The starting design is a nanobody directed at a YCII-related domain-containing protein from an unclassified Mesorhizobium.

Target sequence: MSTFREAVHASEQESTQGMLGLLVYALLLEKTPLWNEDAGGRIARIGEHIGYYAELERQNKVFLAGPFVDDPDHPDGMILLKVASEAEAHEIAQGDIFHVLKYRTYRVRPWLINKGALDLSVHFSDRSFNLA

Starting nanobody: QVQLQESGGGLVQPGGSLRLSCAASGSDFRIDDAGWYRQPPGKQREWVATIFSSGITRYADSVKGRFAISRDNAKNTVYLQMNDLKPEDTAVYYCNALHKDEVSWGQGTQVTVSS

Here is the predicted structure of the unmutated complex.
């Protein structure tokens, strides 16, 4: 006997068939009062912070990352982690020196990417590319 | 308003040990993430160790293998076990903690390691 729940579930799977279905874990980042109260300590560690995510990007674990720009003096942001689990996302976040020193707090939200587009131009003669 | 109180500092010989405690005052305060920092004489305050609410710990390179941060959630207290102390560990030690997205600091406890 097919239950109503089983029928609804099957219909939902068919309606999303062919979508990308890429699961990422979004780190939603917010500053604490220490961000400004200990700006000297934070600035001294910014290279370590930037290098941490640059290495994760080289490992294909950072999908996209950047600040929200609705307040150019405000450092809130988001990092989309392409990792195996929410637990791995937490471990990565807790290795970030800005969380270790409490300049920021973070929350993890799983996010299913179904749609998107990239325009890529590749220039053979100088072996360069552009994203547009 | 939450107050953090450090204790356990003192004078110790090189190679000795001390255990620092950081307790929160107030009946409803719960320490989320916590950390230890130190300010050596004439130097800027520097990070020593962090413990997350999950129990995960991180350490500054200068203290790895010698210091251990821990927590007792029932007592709402964070500890720093300091072993194999060296003269360069002489500093005022401060704790801080997160509570409801706010960071609170203790007033510090003096640790002196004299040769």
């Amino acid at each position: 006997m097919s239950t109503f729940r089983e029928a609804v579930h099957a219909s939902e799977q068919e309606s999303t068939q062919g979508m990308l279905g890429l699961l990422v874990y979004a780190l939603l980042l917010e500053k604490t009062p220490l961000w400004n109260e200990d700006a000297g300590g934070r600035i001294a560690r910014i290279g370590e912070h930037i290098g941490y995510y640059a290495e994760l990007e080289r490992q294909n674990k950072v999908f996209l990352a950047g600040p929200f720009v609705d307040d150019p003096d405000h450092p809130d942001g988001m990092i989309l982690l392409k990792v195996a689990s929410e637990a791995e996302a937490h471990e990565i976040a807790q290795g970030d020196i800005f969380h270790v020193l409490k300049y920021r707090t973070y929350r993890v939200r799983p996010w299913l990417i179904n749609k998107g587009a990239l325009d890529l131009s590749v220039h053979f003669s100088d072996r360069s590319f552009n994203l547009a | 308003q939450v107050q953090l109180q450090e204790s356990g500092g003192g004078l110790v010989q090189p190679g000795g040990s001390l255990r620092l405690s950081c307790a929160a005052s107030g009946s409803d305060f719960r320490i989320d993430d916590a950390g230890w920092y130190r300010q050596p004489p004439g130097k800027q305050r520097e990070w020593v160790a962090t413990i997350f609410s999950s129990g995960i710990t991180r350490y500054a390179d200068s203290v790895k293998g010698r210091f251990a941060i821990s927590r007792d959630n029932a007592k709402n207290t964070v500890y720093l076990q300091m072993n194999d102390l060296k003269p360069e560990d002489t500093a005022v030690y401060y704790c801080n903690a997160l509570h409801k997205d706010e960071v609170s600091w203790g007033q510090g406890t003096q640790v002196t390691v004299s040769s």

Numbering is sequential along each chain, with no antibody scheme applied. The nanobody's CDR2 lies against helical target residues Gln94, His99 and Val100, while CDR1 and CDR3 meet at Lys102 in a target loop. From the framework, Trp47 covers target Val100 and Leu101, and Trp105 rests on target Leu34. Nothing was measured in a laboratory: all structures are computed, and each effect is judged from the predicted interface.

## Variant 1: F52P/N96V

F52P/N96V is predicted to weaken binding greatly. In the starting design, CDR2's Phe52 rests against target Gln94, His99 and Val100, and CDR3's Asn96 hydrogen-bonds to target Lys102. The variant cannot be placed reliably on the target, which could reflect the lost ring, the lost amide or both.

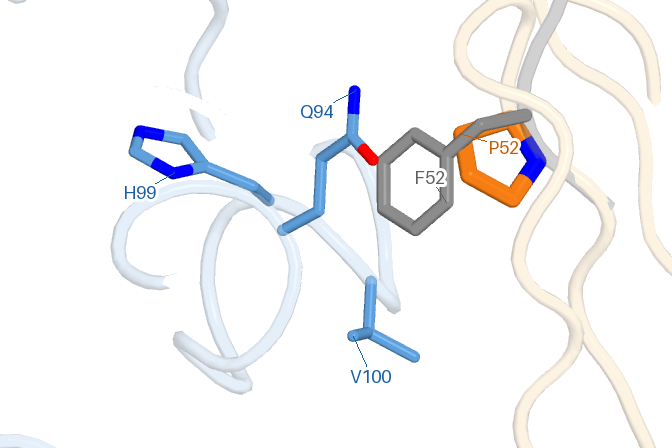
F52P overlaid on the earlier pose, with the old side chain gray, the new one orange, and target Gln94, His99 and Val100 blue. In every panel, a dashed line is a polar contact in that particular model; the text counts only contacts that most of the models share.

## Variant 2: F52V

F52V alone ranks far lower than the starting design. No dependable pose emerges. Valine is still hydrophobic, but is probably too short to cover the surface that the phenyl ring spans.

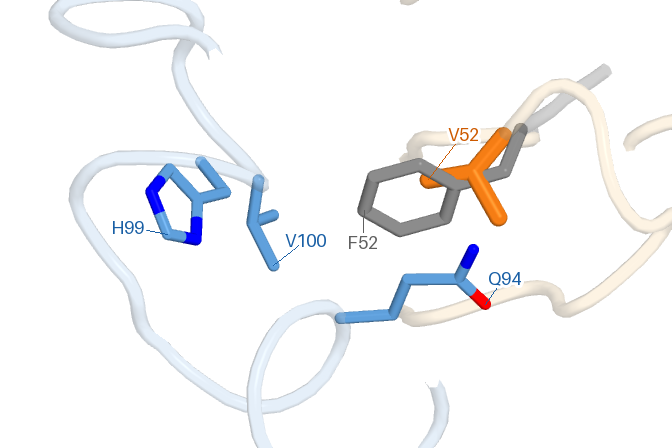
F52V overlaid on the earlier pose beside target Gln94, His99 and Val100.

## Variant 3: I56V/E102T

I56V/E102T is expected to help, and this variant becomes the working design. In CDR2, Ile56 only grazes target Gln94, whereas the smaller Val56 settles against it. Binder position 102, in CDR3, makes no lasting contact as glutamate or threonine. A closer fit at Gln94 is a plausible cause, though neither mutation is tested separately.

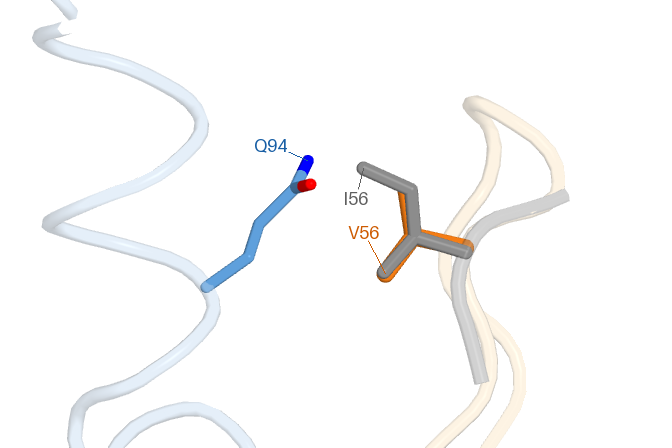
I56V next to target Gln94.

## Variant 4: T50Q/R58L

With T50Q/R58L, predicted binding is sharply reduced. In CDR2, Thr50 hydrogen-bonds to the backbone of target Val100 and Arg58 to that of Gln94, and both lean on Val100. The variant's placement is uncertain. Backbone bonds demand precise geometry, so glutamine may overreach, while a leucine side chain cannot hydrogen-bond at all.

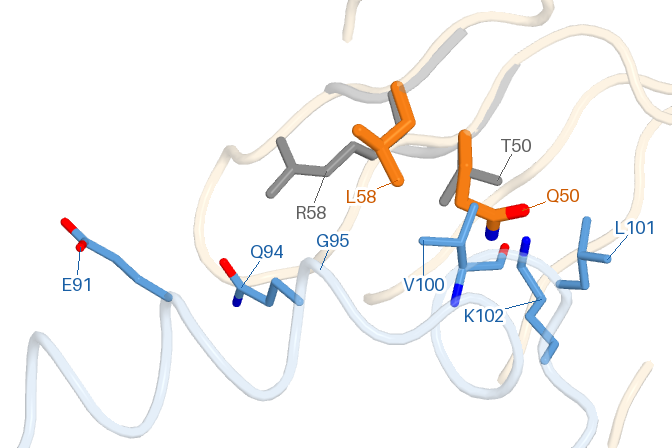
T50Q/R58L superimposed on the earlier pose, around target Gln94 and Val100.

## Variant 5: D33Q/V103H

D33Q/V103H scores far below the working design. Beforehand, CDR1's Asp33 brushes target Lys102 and CDR3's Val103 sits against target Thr32; afterwards there is no trustworthy pose. Removing a negative charge near the lysine could be costly, as could replacing a compact valine with a bulkier, polar ring.

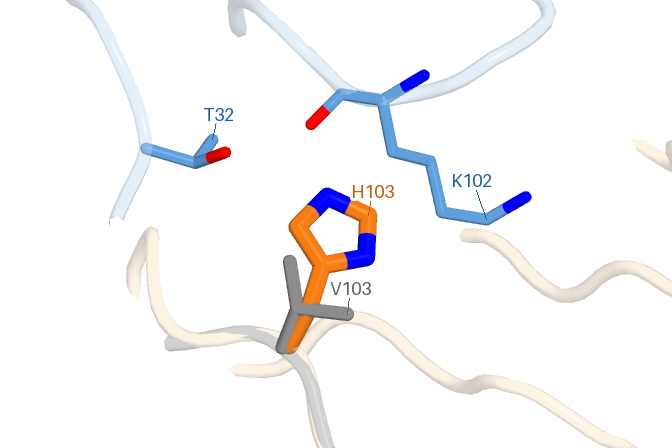
V103H set onto the earlier pose near target Thr32 and Lys102.

## Variant 6: D32E/G35S

The CDR1 pair D32E/G35S is predicted to strengthen binding, and both mutations are kept. Gly35 scarcely reaches target Lys102, but Ser35 hydrogen-bonds to it. Binder Asn96 retains its own bond to that lysine while ceasing to pack against it. Binder position 32 has no stable contact either way, so the added hydroxyl is the likelier explanation, although its effect is not isolated.

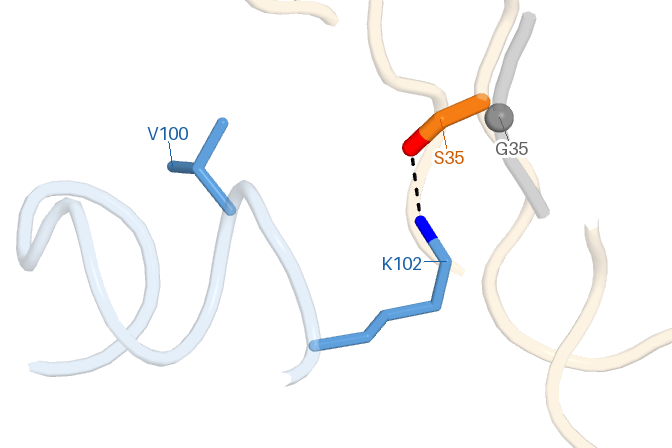
G35S with target Val100 and Lys102.

## Variant 7: D33F/N96F

D33F/N96F is expected to hurt badly. Binder Asp33 lies at the edge of target Lys102 and Asn96 hydrogen-bonds to it, but with phenylalanines in their place the binding geometry is unresolved. The large nonpolar rings probably crowd the lysine and deprive its charge of polar partners.

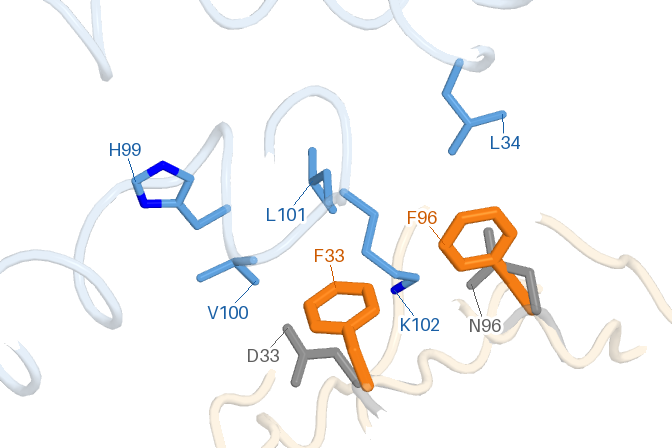
D33F/N96F overlaid on the earlier pose, with target residues including Leu34 and Lys102.

## Variant 8: F52T

F52T ranks much lower than the working design. No convincing pose replaces the phenyl ring's contacts with target Gln94, His99 and Val100. Threonine resembles valine in shape, and their shared outcome suggests that a small branched side chain is inadequate here, whether polar or not.

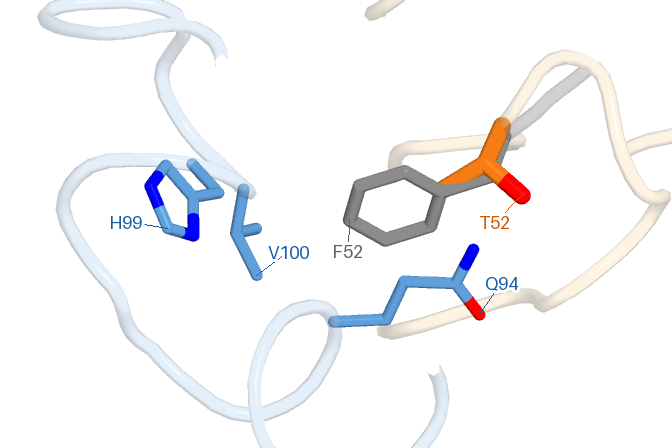
F52T set onto the earlier pose against target Gln94, His99 and Val100.

## Variant 9: F52S/R58G

Predicted binding falls steeply with F52S/R58G. These mutations strip CDR2 of both the ring lying on target His99 and Val100 and the arginine reaching the Gln94 backbone. The nanobody has no well-defined placement, and the cost cannot be divided between the two changes.

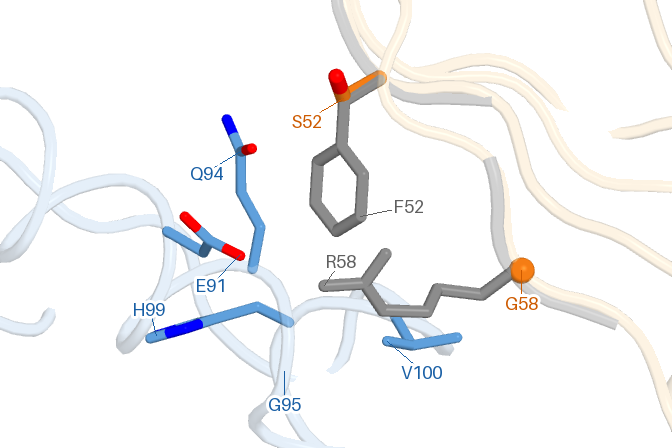
F52S/R58G superimposed on the earlier pose near target Gln94, His99 and Val100.

## Variant 10: R58G

R58G by itself scores far below the working design. Even with Phe52 intact, the pose is unreliable, so Arg58 matters in its own right. Glycine has no side chain to reach the backbone of target Gln94 or cover Val100, and it may also loosen CDR2.

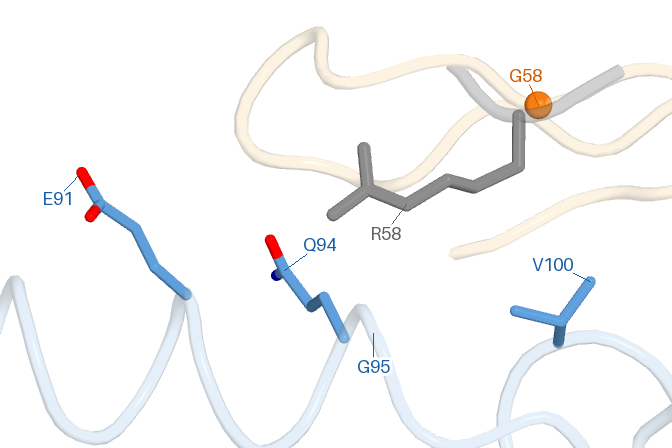
R58G with target Glu91, Gln94, Gly95 and Val100.

## Variant 11: F52W/R58Y

F52W/R58Y is predicted to weaken binding severely. Both original residues press on target Val100, and their replacements yield no credible pose despite being large. Bulk alone seems insufficient: tryptophan may not fit phenylalanine's space, or tyrosine may fail to reproduce arginine's charge and backbone bond.

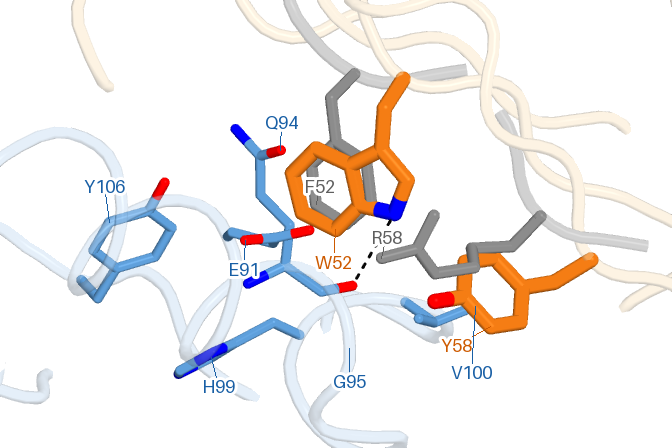
F52W/R58Y among target residues including Gln94, His99, Val100 and Tyr106.

## Variant 12: L98K

L98K is expected to hurt considerably. Leu98, in CDR3, lies against Thr105 on a target strand, while the lysine variant cannot be positioned with confidence. The mutation may spoil that packing and bring an unfavorable positive charge near target Lys102.

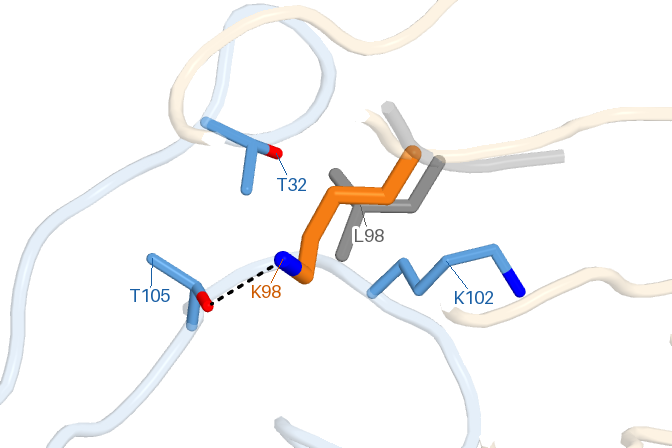
L98K beside target Thr32, Lys102 and Thr105.

## Variant 13: S54D/N96L

S54D/N96L ranks far lower than the working design. CDR2's Ser54 hydrogen-bonds to target Gln94, and Asn96 to target Lys102; the variant's contacts are uncertain. Leucine is close to asparagine in size but lacks its polar amide, and aspartate swaps a hydroxyl for a charge. Either could be responsible.

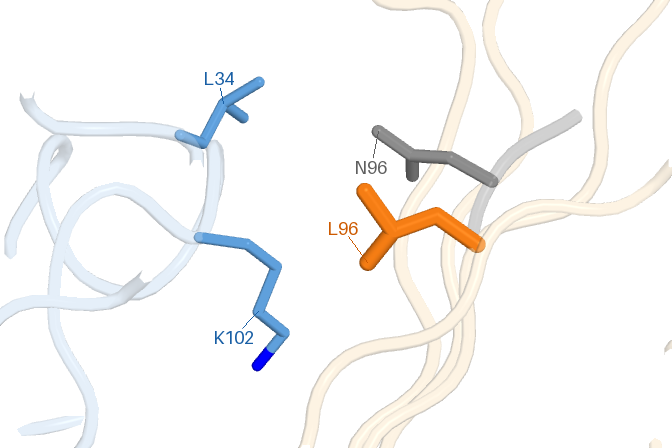
N96L near target Leu34 and Lys102.

## Variant 14: D101G

With D101G, predicted binding is improved, and the mutation joins the working design. CDR3's Asp101 only skims target Pro33, and glycine likewise makes just glancing contact with Thr32 and Pro33. Elsewhere, however, binder Asn96 and Val103 both gain packing against target Lys102. Glycine's flexibility may let the loop settle around the lysine, an example of how a mutation can act through its neighbors.

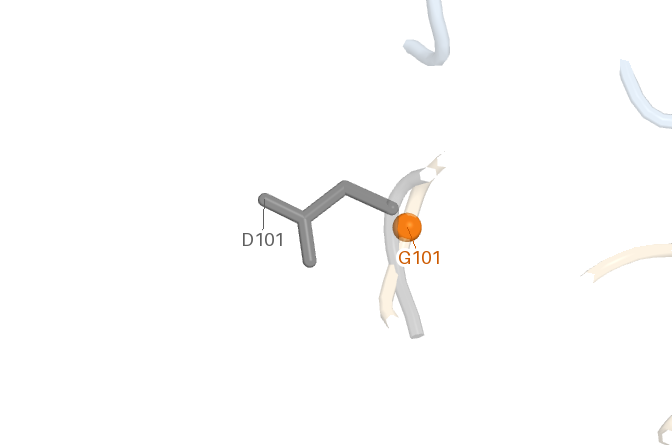
D101G, with no target residue close enough to be drawn.

## Variant 15: S54E/N96S

S54E/N96S scores far below the updated working design. It alters the hydrogen-bond partners of target Gln94 and Lys102, and no reliable pose results. Serine at 96 stays polar but may be too short to reach the lysine, while glutamate at 54 may be too long for its site.

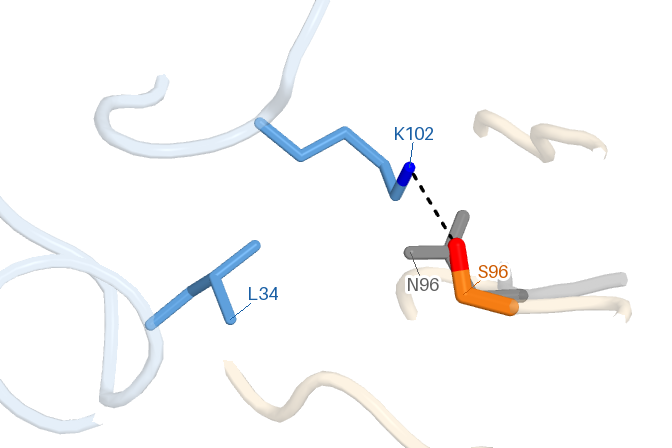
N96S beside target Leu34 and Lys102.

## Variant 16: A34S/T50I

A34S/T50I greatly reduces predicted binding. CDR1 position 34 makes only marginal contact with target Lys102 as alanine or serine. Ile50 still rests on target Val100 but loses threonine's hydrogen bond to its backbone.

Nearby packing also shifts. Binder Phe52 loses target His99, Val56 loses Gln94, Arg58 trades Val100 for Gln94, and Leu98 gains Lys102. The missing hydroxyl may be what unsettles CDR2, though A34S could contribute.

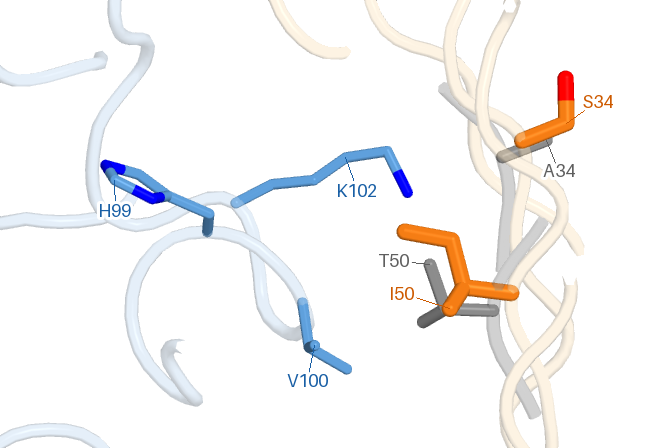
A34S/T50I with target His99, Val100 and Lys102.

## Variant 17: F52L

F52L is predicted to weaken binding substantially. Leucine is a sizeable hydrophobic residue, yet it gives no dependable pose over target Gln94, His99 and Val100. Together with the valine and threonine results, this suggests that the site needs the breadth and flatness of a phenyl ring.

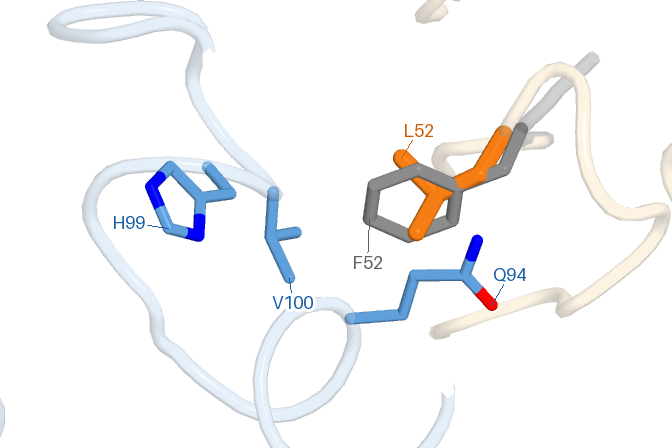
F52L overlaid on the earlier pose at target Gln94, His99 and Val100.

## The resulting design

The best design overall carries D32E/G35S/I56V/D101G/E102T. It ranks far higher than the start, and its interface is predicted with confidence.

Final nanobody: QVQLQESGGGLVQPGGSLRLSCAASGSDFRIEDASWYRQPPGKQREWVATIFSSGVTRYADSVKGRFAISRDNAKNTVYLQMNDLKPEDTAVYYCNALHKGTVSWGQGTQVTVSS

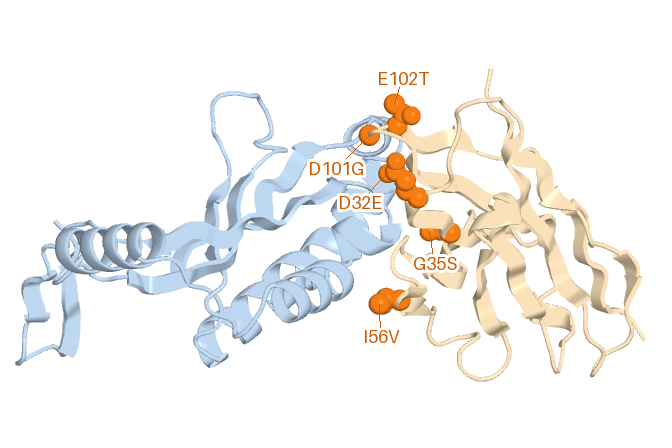
The whole final complex, with the target pale blue, the nanobody pale orange and side chains that differ from the start as orange spheres.

Over the target's helical Gln94, His99 and Val100, the predictions favor a closely fitted CDR2. That means a phenyl ring at binder position 52, arginine at 58, small hydroxyl-bearing residues at 50 and 54, and a compact valine at 56. The evidence is firmest for Phe52 and Arg58, which were each mutated alone.

Around target Lys102, they favor small, neutral hydrogen-bond partners, binder Ser35 and Asn96, along with a flexible glycine at 101. Nonpolar packing completes the modelled interface: binder Leu98 on target Thr105, Val103 on Leu34 and Lys102, and the untested Trp47 and Trp105 on Val100, Leu101 and Leu34.

The predictions argue against shrinking binder Phe52 or Arg58 and against placing lysine at 98. They also discourage replacing the hydrogen-bonding residues at 50, 54 and 96, although those were changed only in paired mutations.